Target, a histidine kinase from Desulfovibrionaceae (possibly a single domain of it): MIKRLLKYWRRWRDARRLERQIAPKVFVELSAELKDLARTASKVRHDEPEFQTRVTRIQKEMKQLGELAGKPEFRRLTTAKRLELRKSLLLSKAQLLESMHNAEPPTDTLQ

Starting binder, a nanobody: QVQLVESGGGLVQAGGSLRLSCTASGYSISGMRMAWYRQAPGKERELVAAINSFDAPTYADSVKGRFTISRDNTKNTVSLQMDSLKPEDTAVYYCNADDLLEVDPDESNFWGQGTQVTVSS

The predicted pose of the binder on its target:
């Protein structure tokens, strides 16, 4: 058994997993999810001007990202940039969800 | 052309505080990842703190709980509040801006000239 062959196989396996994590469709889906989450957060905390400014910017930026991620040019972003972008989106999602956990639920929700 | 100008560095005693500021010109920071890096003599540059375009911060373990990064898009400024400073925080601190959606690497990543922070015992 050659330790170098095992090392190359692990690198190939990890590279394939990474490519799936940063494929363009991941960013189309994350941007749509964040846009919808920001819209929900805006309705839940509607009386907070600074929060409204933040969630409005998130909605605008996620619309733009979703459009960019659907274009061939997106694949020209380096692996490092796409990794950092994915981390940024997941961090923002977690922070946005956290910001809503103390909010009052909408009264008499219809759907 | 993006230009980043740091300010707020200086000499401070251990346990003290400093607030670094970085003001951008020629481009809006609202869509950029902003970060502070530092480099001590004889050491490699290291990430201290970053804040994404949606105001979510990250920190190096060595500064968590002591440093706070923030951004003000209306002033085009990113700041680093440094509290409980230690001699090992002594370094040149660099502001960095990175447009994660810009495919041209020469147009996506910008650095300031750096500001010296010295923490005496």
């Amino acid at each position: 058994m050659i330790k170098r062959l095992l090392k190359y196989w692990r690198r190939w396996r990890d590279a394939r997993r990474l490519e799936r994590q940063i494929a363009p469709k991941v960013f189309v889906e994350l941007s749509a999810e964040l846009k919808d989450l920001a819209r929900t957060a805006s309705k839940v905390r509607h009386d907070e001007p600074e929060f409204q400014t933040r969630v409005t910017r998130i909605q605008k930026e996620m619309k733009q990202l979703g459009e960019l991620a659907g274009k061939p040019e997106f694949r020209r972003l380096t692996t490092a940039k796409r990794l950092e972008l994915r981390k940024s989106l997941l961090l923002s999602k977690a922070q946005l969800l956290e910001s809503m956990h103390n909010a009052e639920p909408p009264t008499d929700t219809l759907q | 052309q993006v230009q980043l100008v740091e300010s707020g560095g200086g000499l401070v005693q251990a346990g003290g505080s400093l607030r670094l500021s970085c003001t951008a010109s020629g481009y809006s920071i609202s869509g950029m990842r902003m970060a502070w890096y530092r480099q001590a003599p004889g050491k490699e540059r290291e990430l201290v703190a970053a804040i994404n375009s949606f105001d979510a911060p990250t920190y190096a373990d060595s500064v968590k709980g002591r440093f706070t990064i923030s951004r003000d898009n209306t002033k085009n400024t990113v700041s680093l509040q440094m509290d409980s400073l230690k001699p090992e925080d002594t370094a040149v601190y660099y502001c960095n801006a990175d447009d994660l959606l810009e495919v041209d690497p020469d147009e996506s990543n910008f650095w300031g000239q750096g500001t010296q922070v010295t923490v005496s015992s």

The site is mostly helical. It mixes hydrophobic target residues, including I58, M62, L85 and L91, with charged ones such as R57, E61, K81 and E84, and polar S88, S92 and Q95. Numbering is sequential along each chain and follows no antibody scheme.

However plausible they look, all structures and binding effects here are predictions, not measurements. Each variant is compared with the parent sequence, the best design so far, and mutations are always in the binder.

## Positions 52 and 99

Problem: In CDR2, N52 hydrogen-bonds to target S88 and S92. In CDR3, the backbone of D99 bonds to target K81. What follows from N to G at position 52 with D to Q at position 99?

Solution: The calculation strongly disfavors the pair and finds no reliable pose. Glycine cannot make asparagine's side-chain bonds, but either mutation could be responsible.

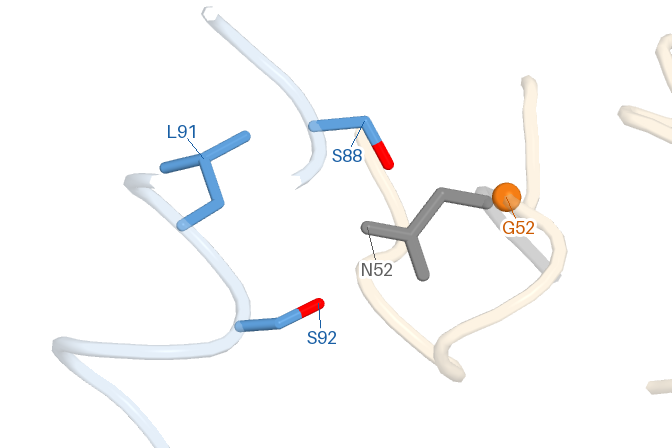
N to G at position 52 near target S88, L91 and S92, with the old side chain gray, the new one orange and the target blue. These views use one predicted model apiece and draw its polar contacts as dashes; a bond that most other predictions lack is treated as absent in the text.

## Positions 57 and 103

Problem: Binder P57 grazes target L91 and Q95, while V103 rests on target R76 and L77. How does P to M at position 57 fare with V to Q at position 103?

Solution: The predicted effect is negative. The M57 backbone bonds to target Q95, and Q103 adds a bond to the target E73 backbone. Extra hydrogen bonds need not pay, perhaps because polar groups must shed water to form them.

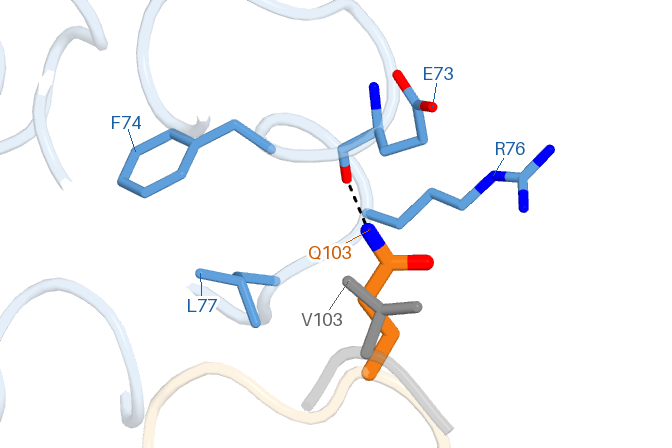
V to Q at position 103, with target E73, R76 and L77.

## Positions 54 and 102

Problem: Binder F54 packs against target I58, E61, M62 and S92, and its backbone bonds to target R54. Binder E102 only brushes target L77 and K81. What about F to D at position 54 with E to Y at position 102?

Solution: This is expected to hurt badly, and no dependable pose emerges. A carboxylate near hydrophobic residues and target E61 is a plausible cause, though untested alone.

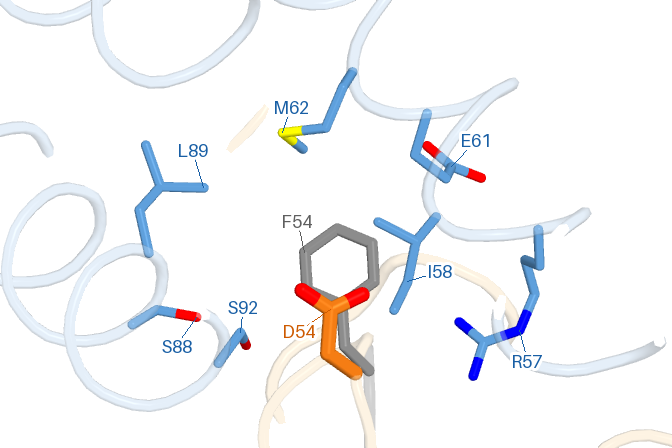
F to D at position 54, laid onto the parent's pose, with target I58, E61 and M62.

## Position 54

Problem: Binder F54 lies against target I58 and M62. What does F to L at position 54 do alone?

Solution: The calculation favors it, and the variant becomes the parent sequence. Leucine keeps the same packing partners and backbone bond. Its smaller, branched side chain may fit this partly hydrophobic patch more comfortably than a flat ring.

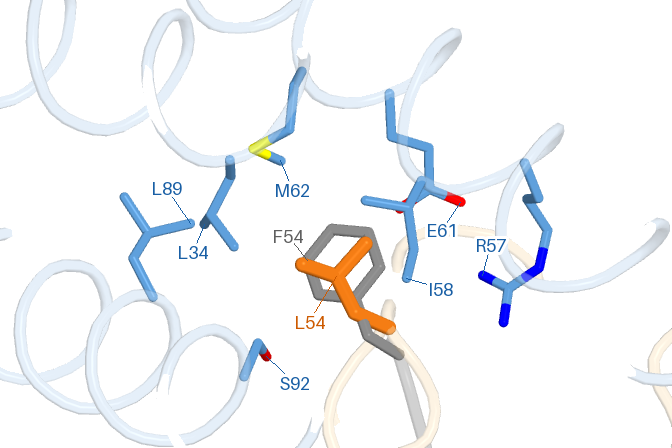
F to L at position 54, with target I58, E61 and M62.

## Position 55

Problem: Binder D55 packs against target R54 and forms a salt bridge with target R57. Does D to E at position 55 matter?

Solution: The prediction hardly moves, so the parent sequence stays. E55 loses the bridge and only skims target R54 and Q95. Binder R71 also stops crowding the like-charged target R57, which may offset the loss.

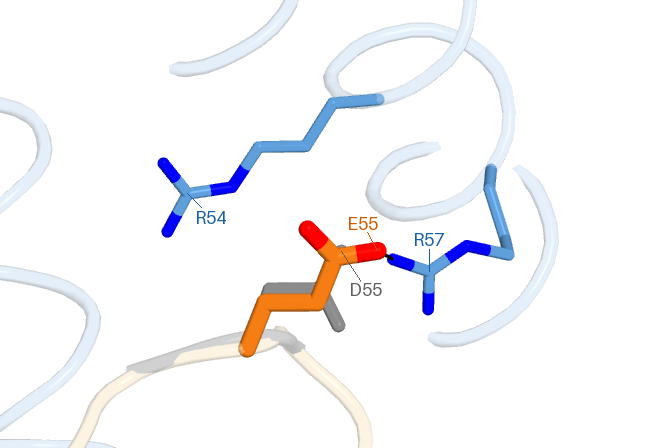
D to E at position 55, with target R54 and R57.

## Position 99

Problem: Binder D99 holds target K81 through its backbone. What is the effect of D to E at position 99?

Solution: It is predicted to be negative. The backbone bond survives and binder R71 no longer sits close to target R57, so the contacts offer no explanation. Aspartate may help shape CDR3.

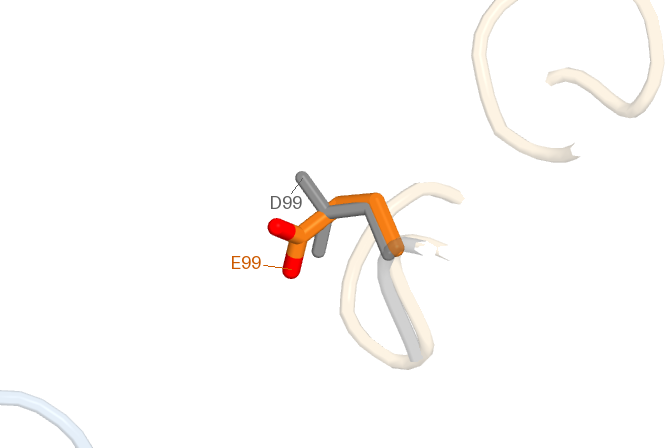
D to E at position 99, with no target residue close enough to draw.

## Positions 30 and 99

Problem: Binder S30, in CDR1, lightly touches target E61, and D99 bonds to target K81. How do S to T at position 30 and D to L at position 99 fare?

Solution: Together they are expected to hurt. T30 grazes target R57 and E61, and L99 keeps the backbone bond, but binder L100 loses its packing on target L85. CDR3 may have shifted, though the mutations cannot be separated.

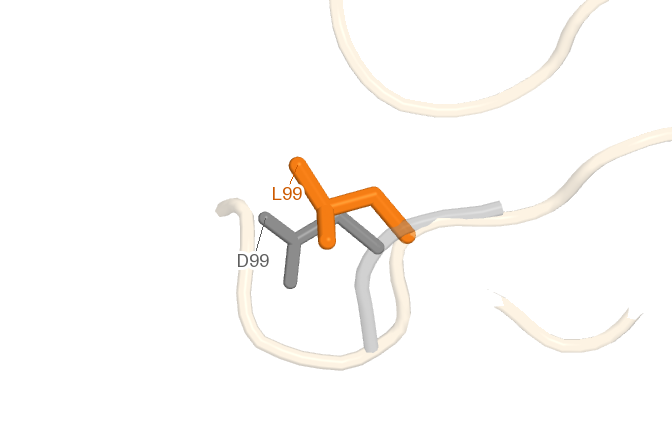
D to L at position 99, with no target residue near enough to show.

## Position 56

Problem: Binder A56 sits against target L91. What happens with A to Q at position 56?

Solution: The calculation disfavors it. Q56 bonds to target R54 and packs on L91, S92 and Q95, but binder S53 loses a bond to target E61, and binder L54 loses its bond to target R54. The larger side chain seems to displace its neighbors.

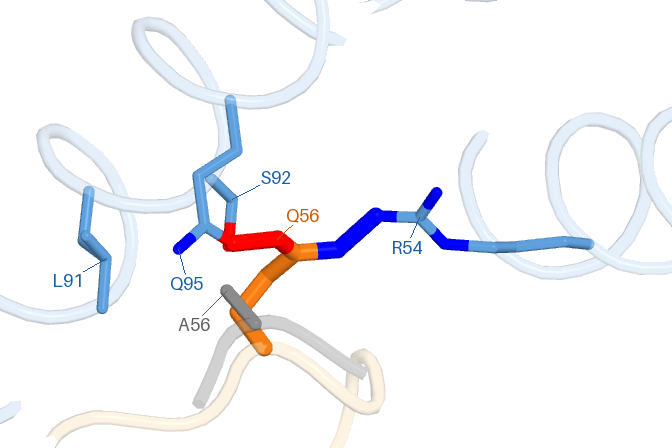
A to Q at position 56, with target R54, L91, S92 and Q95.

## Positions 33 and 57

Problem: Binder R33 packs on target E84 and forms a salt bridge with it, while P57 scarcely reaches target L91 and Q95. What comes of R to L at position 33 with P to Y at position 57?

Solution: The predicted effect is strongly positive, and both mutations join the parent sequence. L33 still packs on E84, without the bridge. The Y57 backbone bonds to Q95, and binder R71 is no longer close to target R57. Replacing proline frees a backbone NH, but M57 also bonded to Q95 in a disfavored variant, so that bond may not explain the gain. Neither mutation can claim sole credit.

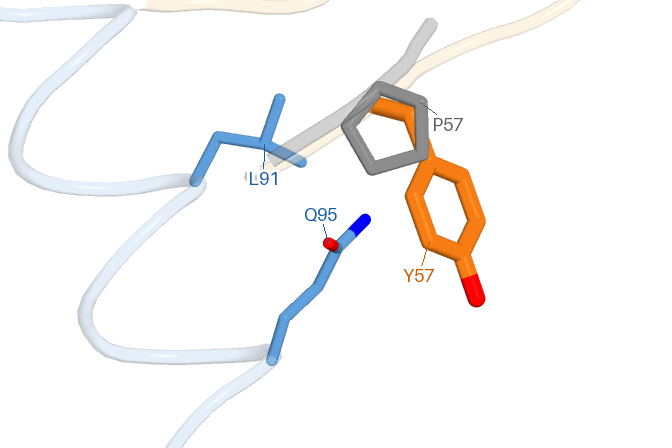
P to Y at position 57, with target L91 and Q95.

## Positions 53 and 54

Problem: The binder S53 backbone bonds to target R57, and L54 packs on the patch around target I58. What about S to I at position 53 with L to F at position 54?

Solution: The pair is strongly disfavored by the calculation. I53 keeps its bond, but F54 loses target I58 and R54 while reaching L89. Binder N52 loses a bond to target S88, and binder R71 again approaches target R57. The added bulk probably unseats CDR2.

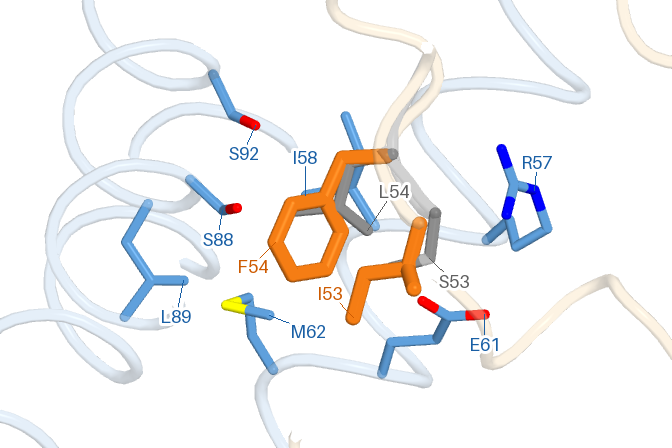
S to I at position 53 and L to F at position 54, with target R57, I58 and M62.

## Positions 57 and 103

Problem: Binder Y57 bonds to target Q95, and V103 packs on target R76 and L77. How does Y to T at position 57 fare with V to L at position 103?

Solution: This variant is expected to hurt. Both positions keep their contacts, leaving the cause unclear.

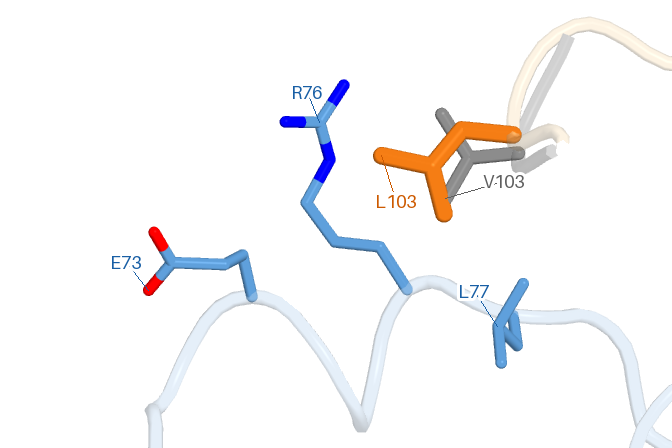
V to L at position 103, with target E73, R76 and L77.

## Position 33

Problem: Binder L33 leans on target E84. What does L to V at position 33 do?

Solution: The predicted effect is neutral, and L33 stays. Valine makes no lasting target contact, suggesting that this packing contributes little.

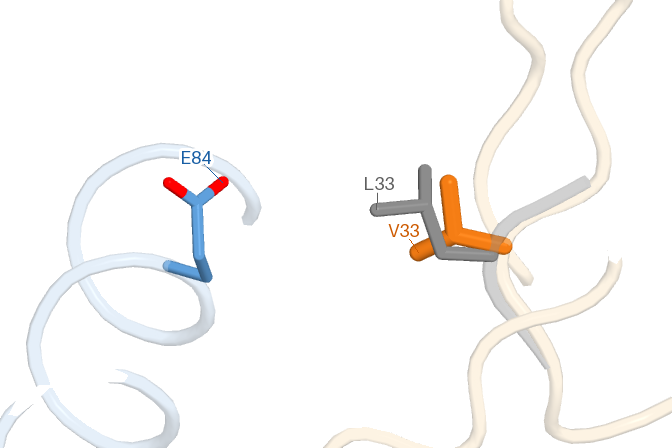
L to V at position 33, with target E84.

## Positions 54 and 102

Problem: Binder L54 packs against target I58 and M62, while E102 skims target L77 and K81. What follows from L to R at position 54 with E to H at position 102?

Solution: The predicted effect is severely negative, with no trustworthy pose. Charge on the hydrophobic patch is again a suspect, although H102 may contribute.

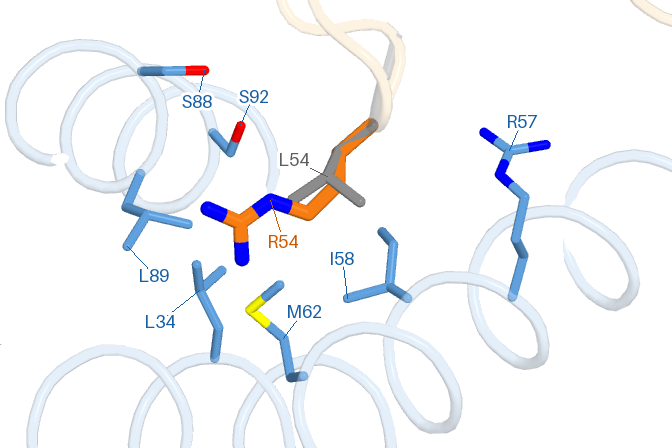
L to R at position 54, laid onto the parent's pose, with target R57, I58 and M62.

## Position 52

Problem: Binder N52 bonds to target S92 and to both the side chain and backbone of S88. What about N to S at position 52?

Solution: It is expected to hurt greatly. Serine hardly reaches either residue. Binder Y57 gains packing on target Q95, but binder L54 and D55 lose their hold on target R54. The asparagine amide appears to anchor the whole loop.

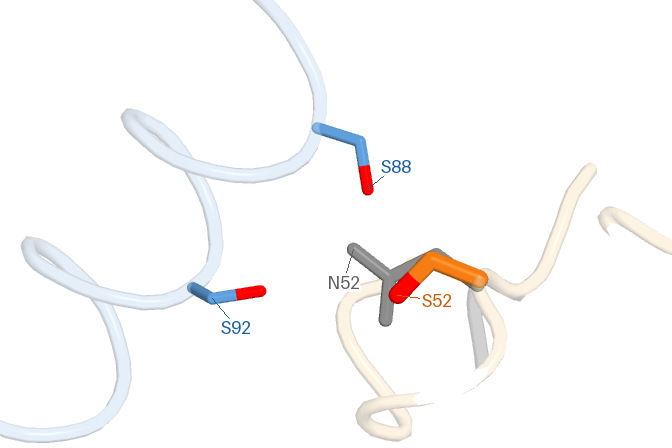
N to S at position 52, with target S88 and S92.

## Positions 54 and 57

Problem: Binder L54 packs on target I58, E61, M62 and S92, and Y57 bonds to target Q95. How does L to F at position 54 fare with Y to T at position 57?

Solution: The calculation strongly disfavors the combination. F54 loses S92, and T57 only brushes target L91 and Q95. This fits the earlier preference for leucine, though threonine may add to the cost.

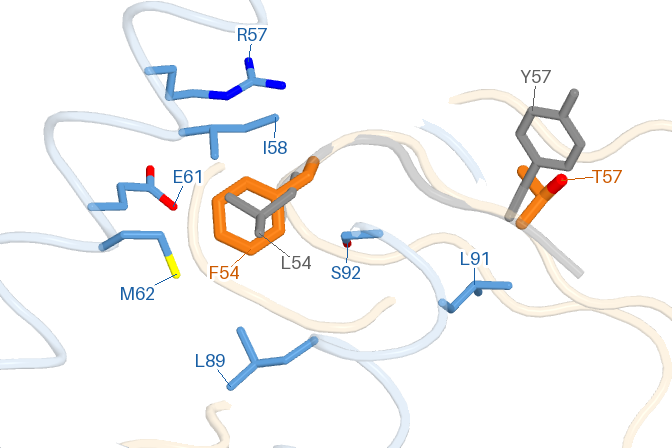
L to F at position 54 and Y to T at position 57, with target I58, M62 and L91.

## Position 54

Problem: Binder L54 touches target E61 as well as I58 and M62. What is the effect of L to K at position 54?

Solution: The predicted effect is sharply negative, and no convincing pose is found. Lysine might have paired with E61, but burying its charge probably costs more. This time the mutation acts alone.

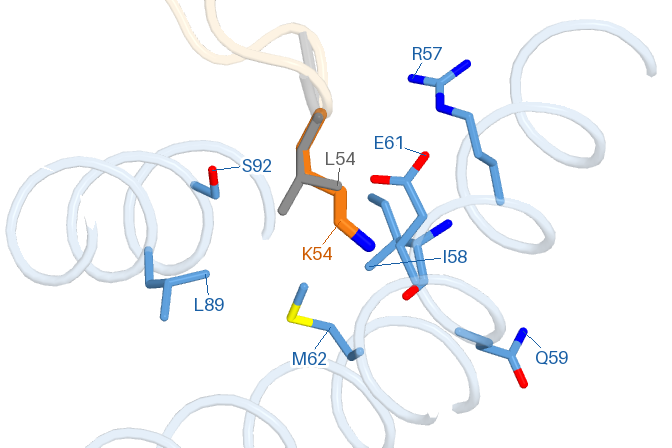
L to K at position 54, laid onto the parent's pose, with target I58, E61 and M62.

## Position 103

Problem: Binder V103 rests on target R76 and L77. What happens with V to P at position 103?

Solution: The calculation is indifferent, so V103 remains. Proline packs on the same residues, suggesting that another compact nonpolar side chain can serve.

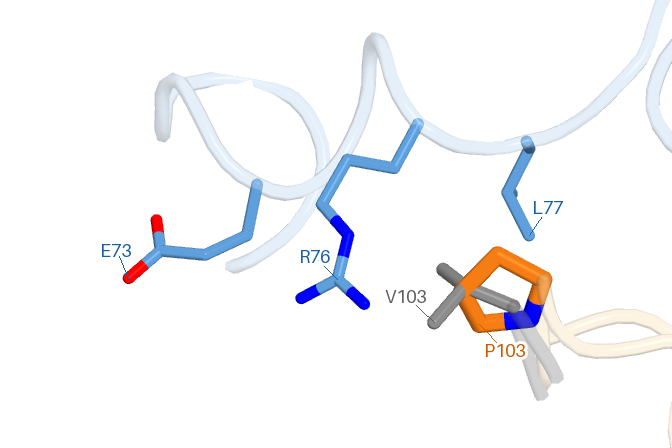
V to P at position 103, with target E73, R76 and L77.

## Positions 99 and 102

Problem: Binder D99 bonds to target K81, and E102 grazes target L77 and K81. What about D to N at position 99 with E to D at position 102?

Solution: The pair is disfavored by the calculation, despite unchanged contacts. Losing a negative charge near K81 might matter, but charge alone cannot explain position 99, since glutamate is also disfavored there.

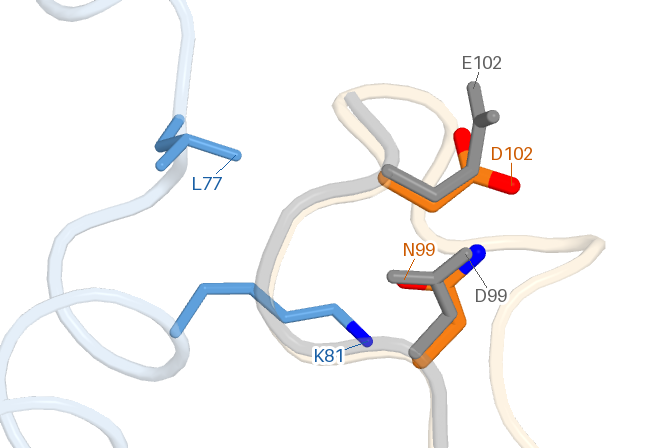
D to N at position 99 and E to D at position 102, with target L77 and K81.

## Position 52

Problem: Binder N52 hydrogen-bonds to target S88 and S92. What does N to Y at position 52 do?

Solution: A large loss is predicted. Tyrosine bonds to target E84 and packs on E84, S88 and L91, but the serine bonds vanish, and binder L54 and D55 again release target R54. The ring seems too large to preserve the loop's placement.

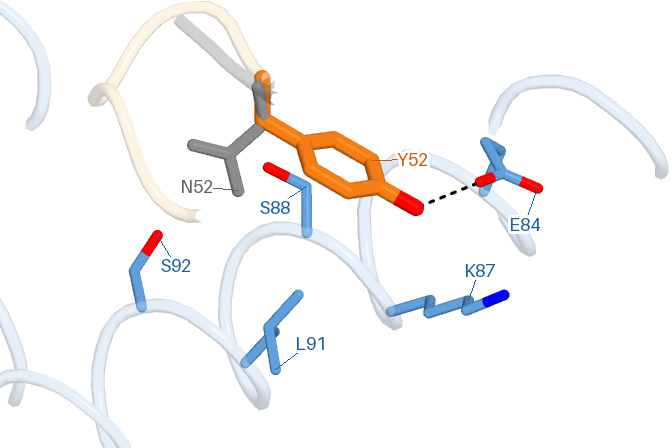
N to Y at position 52, with target E84, S88, L91 and S92.

## What this target wants

The best design carries R to L at position 33, F to L at position 54 and P to Y at position 57. It is strongly favored over the start by the calculation, with a confidently modelled interface.

Final sequence: QVQLVESGGGLVQAGGSLRLSCTASGYSISGMLMAWYRQAPGKERELVAAINSLDAYTYADSVKGRFTISRDNTKNTVSLQMDSLKPEDTAVYYCNADDLLEVDPDESNFWGQGTQVTVSS

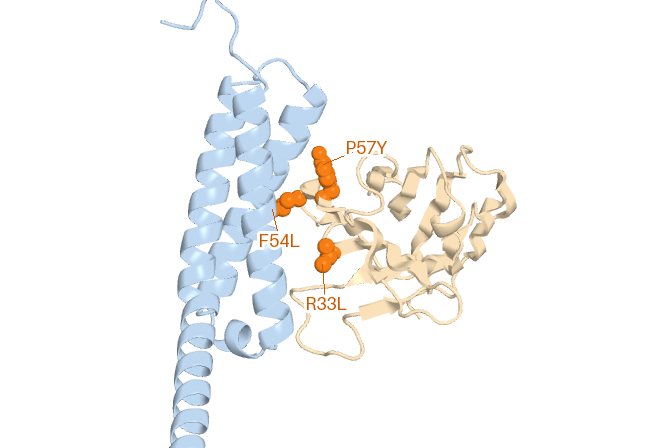
The final complex, with the target pale blue, the binder pale orange and the changed side chains as orange spheres.

The predictions favor a CDR2 anchored by asparagine at position 52, bonded to target S88 and S92, and by leucine at position 54, against target I58 and M62. They favor a small alanine at position 56, and L33 and Y57 as a pair, though valine does as well at 33.

In CDR3, they favor keeping D99, whose backbone joins binder D98 and S108 in holding target K81, and a compact valine or proline at position 103. Binder L100 and L101 pack on target L85 and L68, but neither is tested by mutation.

The predictions argue against charge or a phenyl ring at position 54, a shorter or bulkier residue at position 52, and new contacts that come at the expense of those holding CDR2 in place.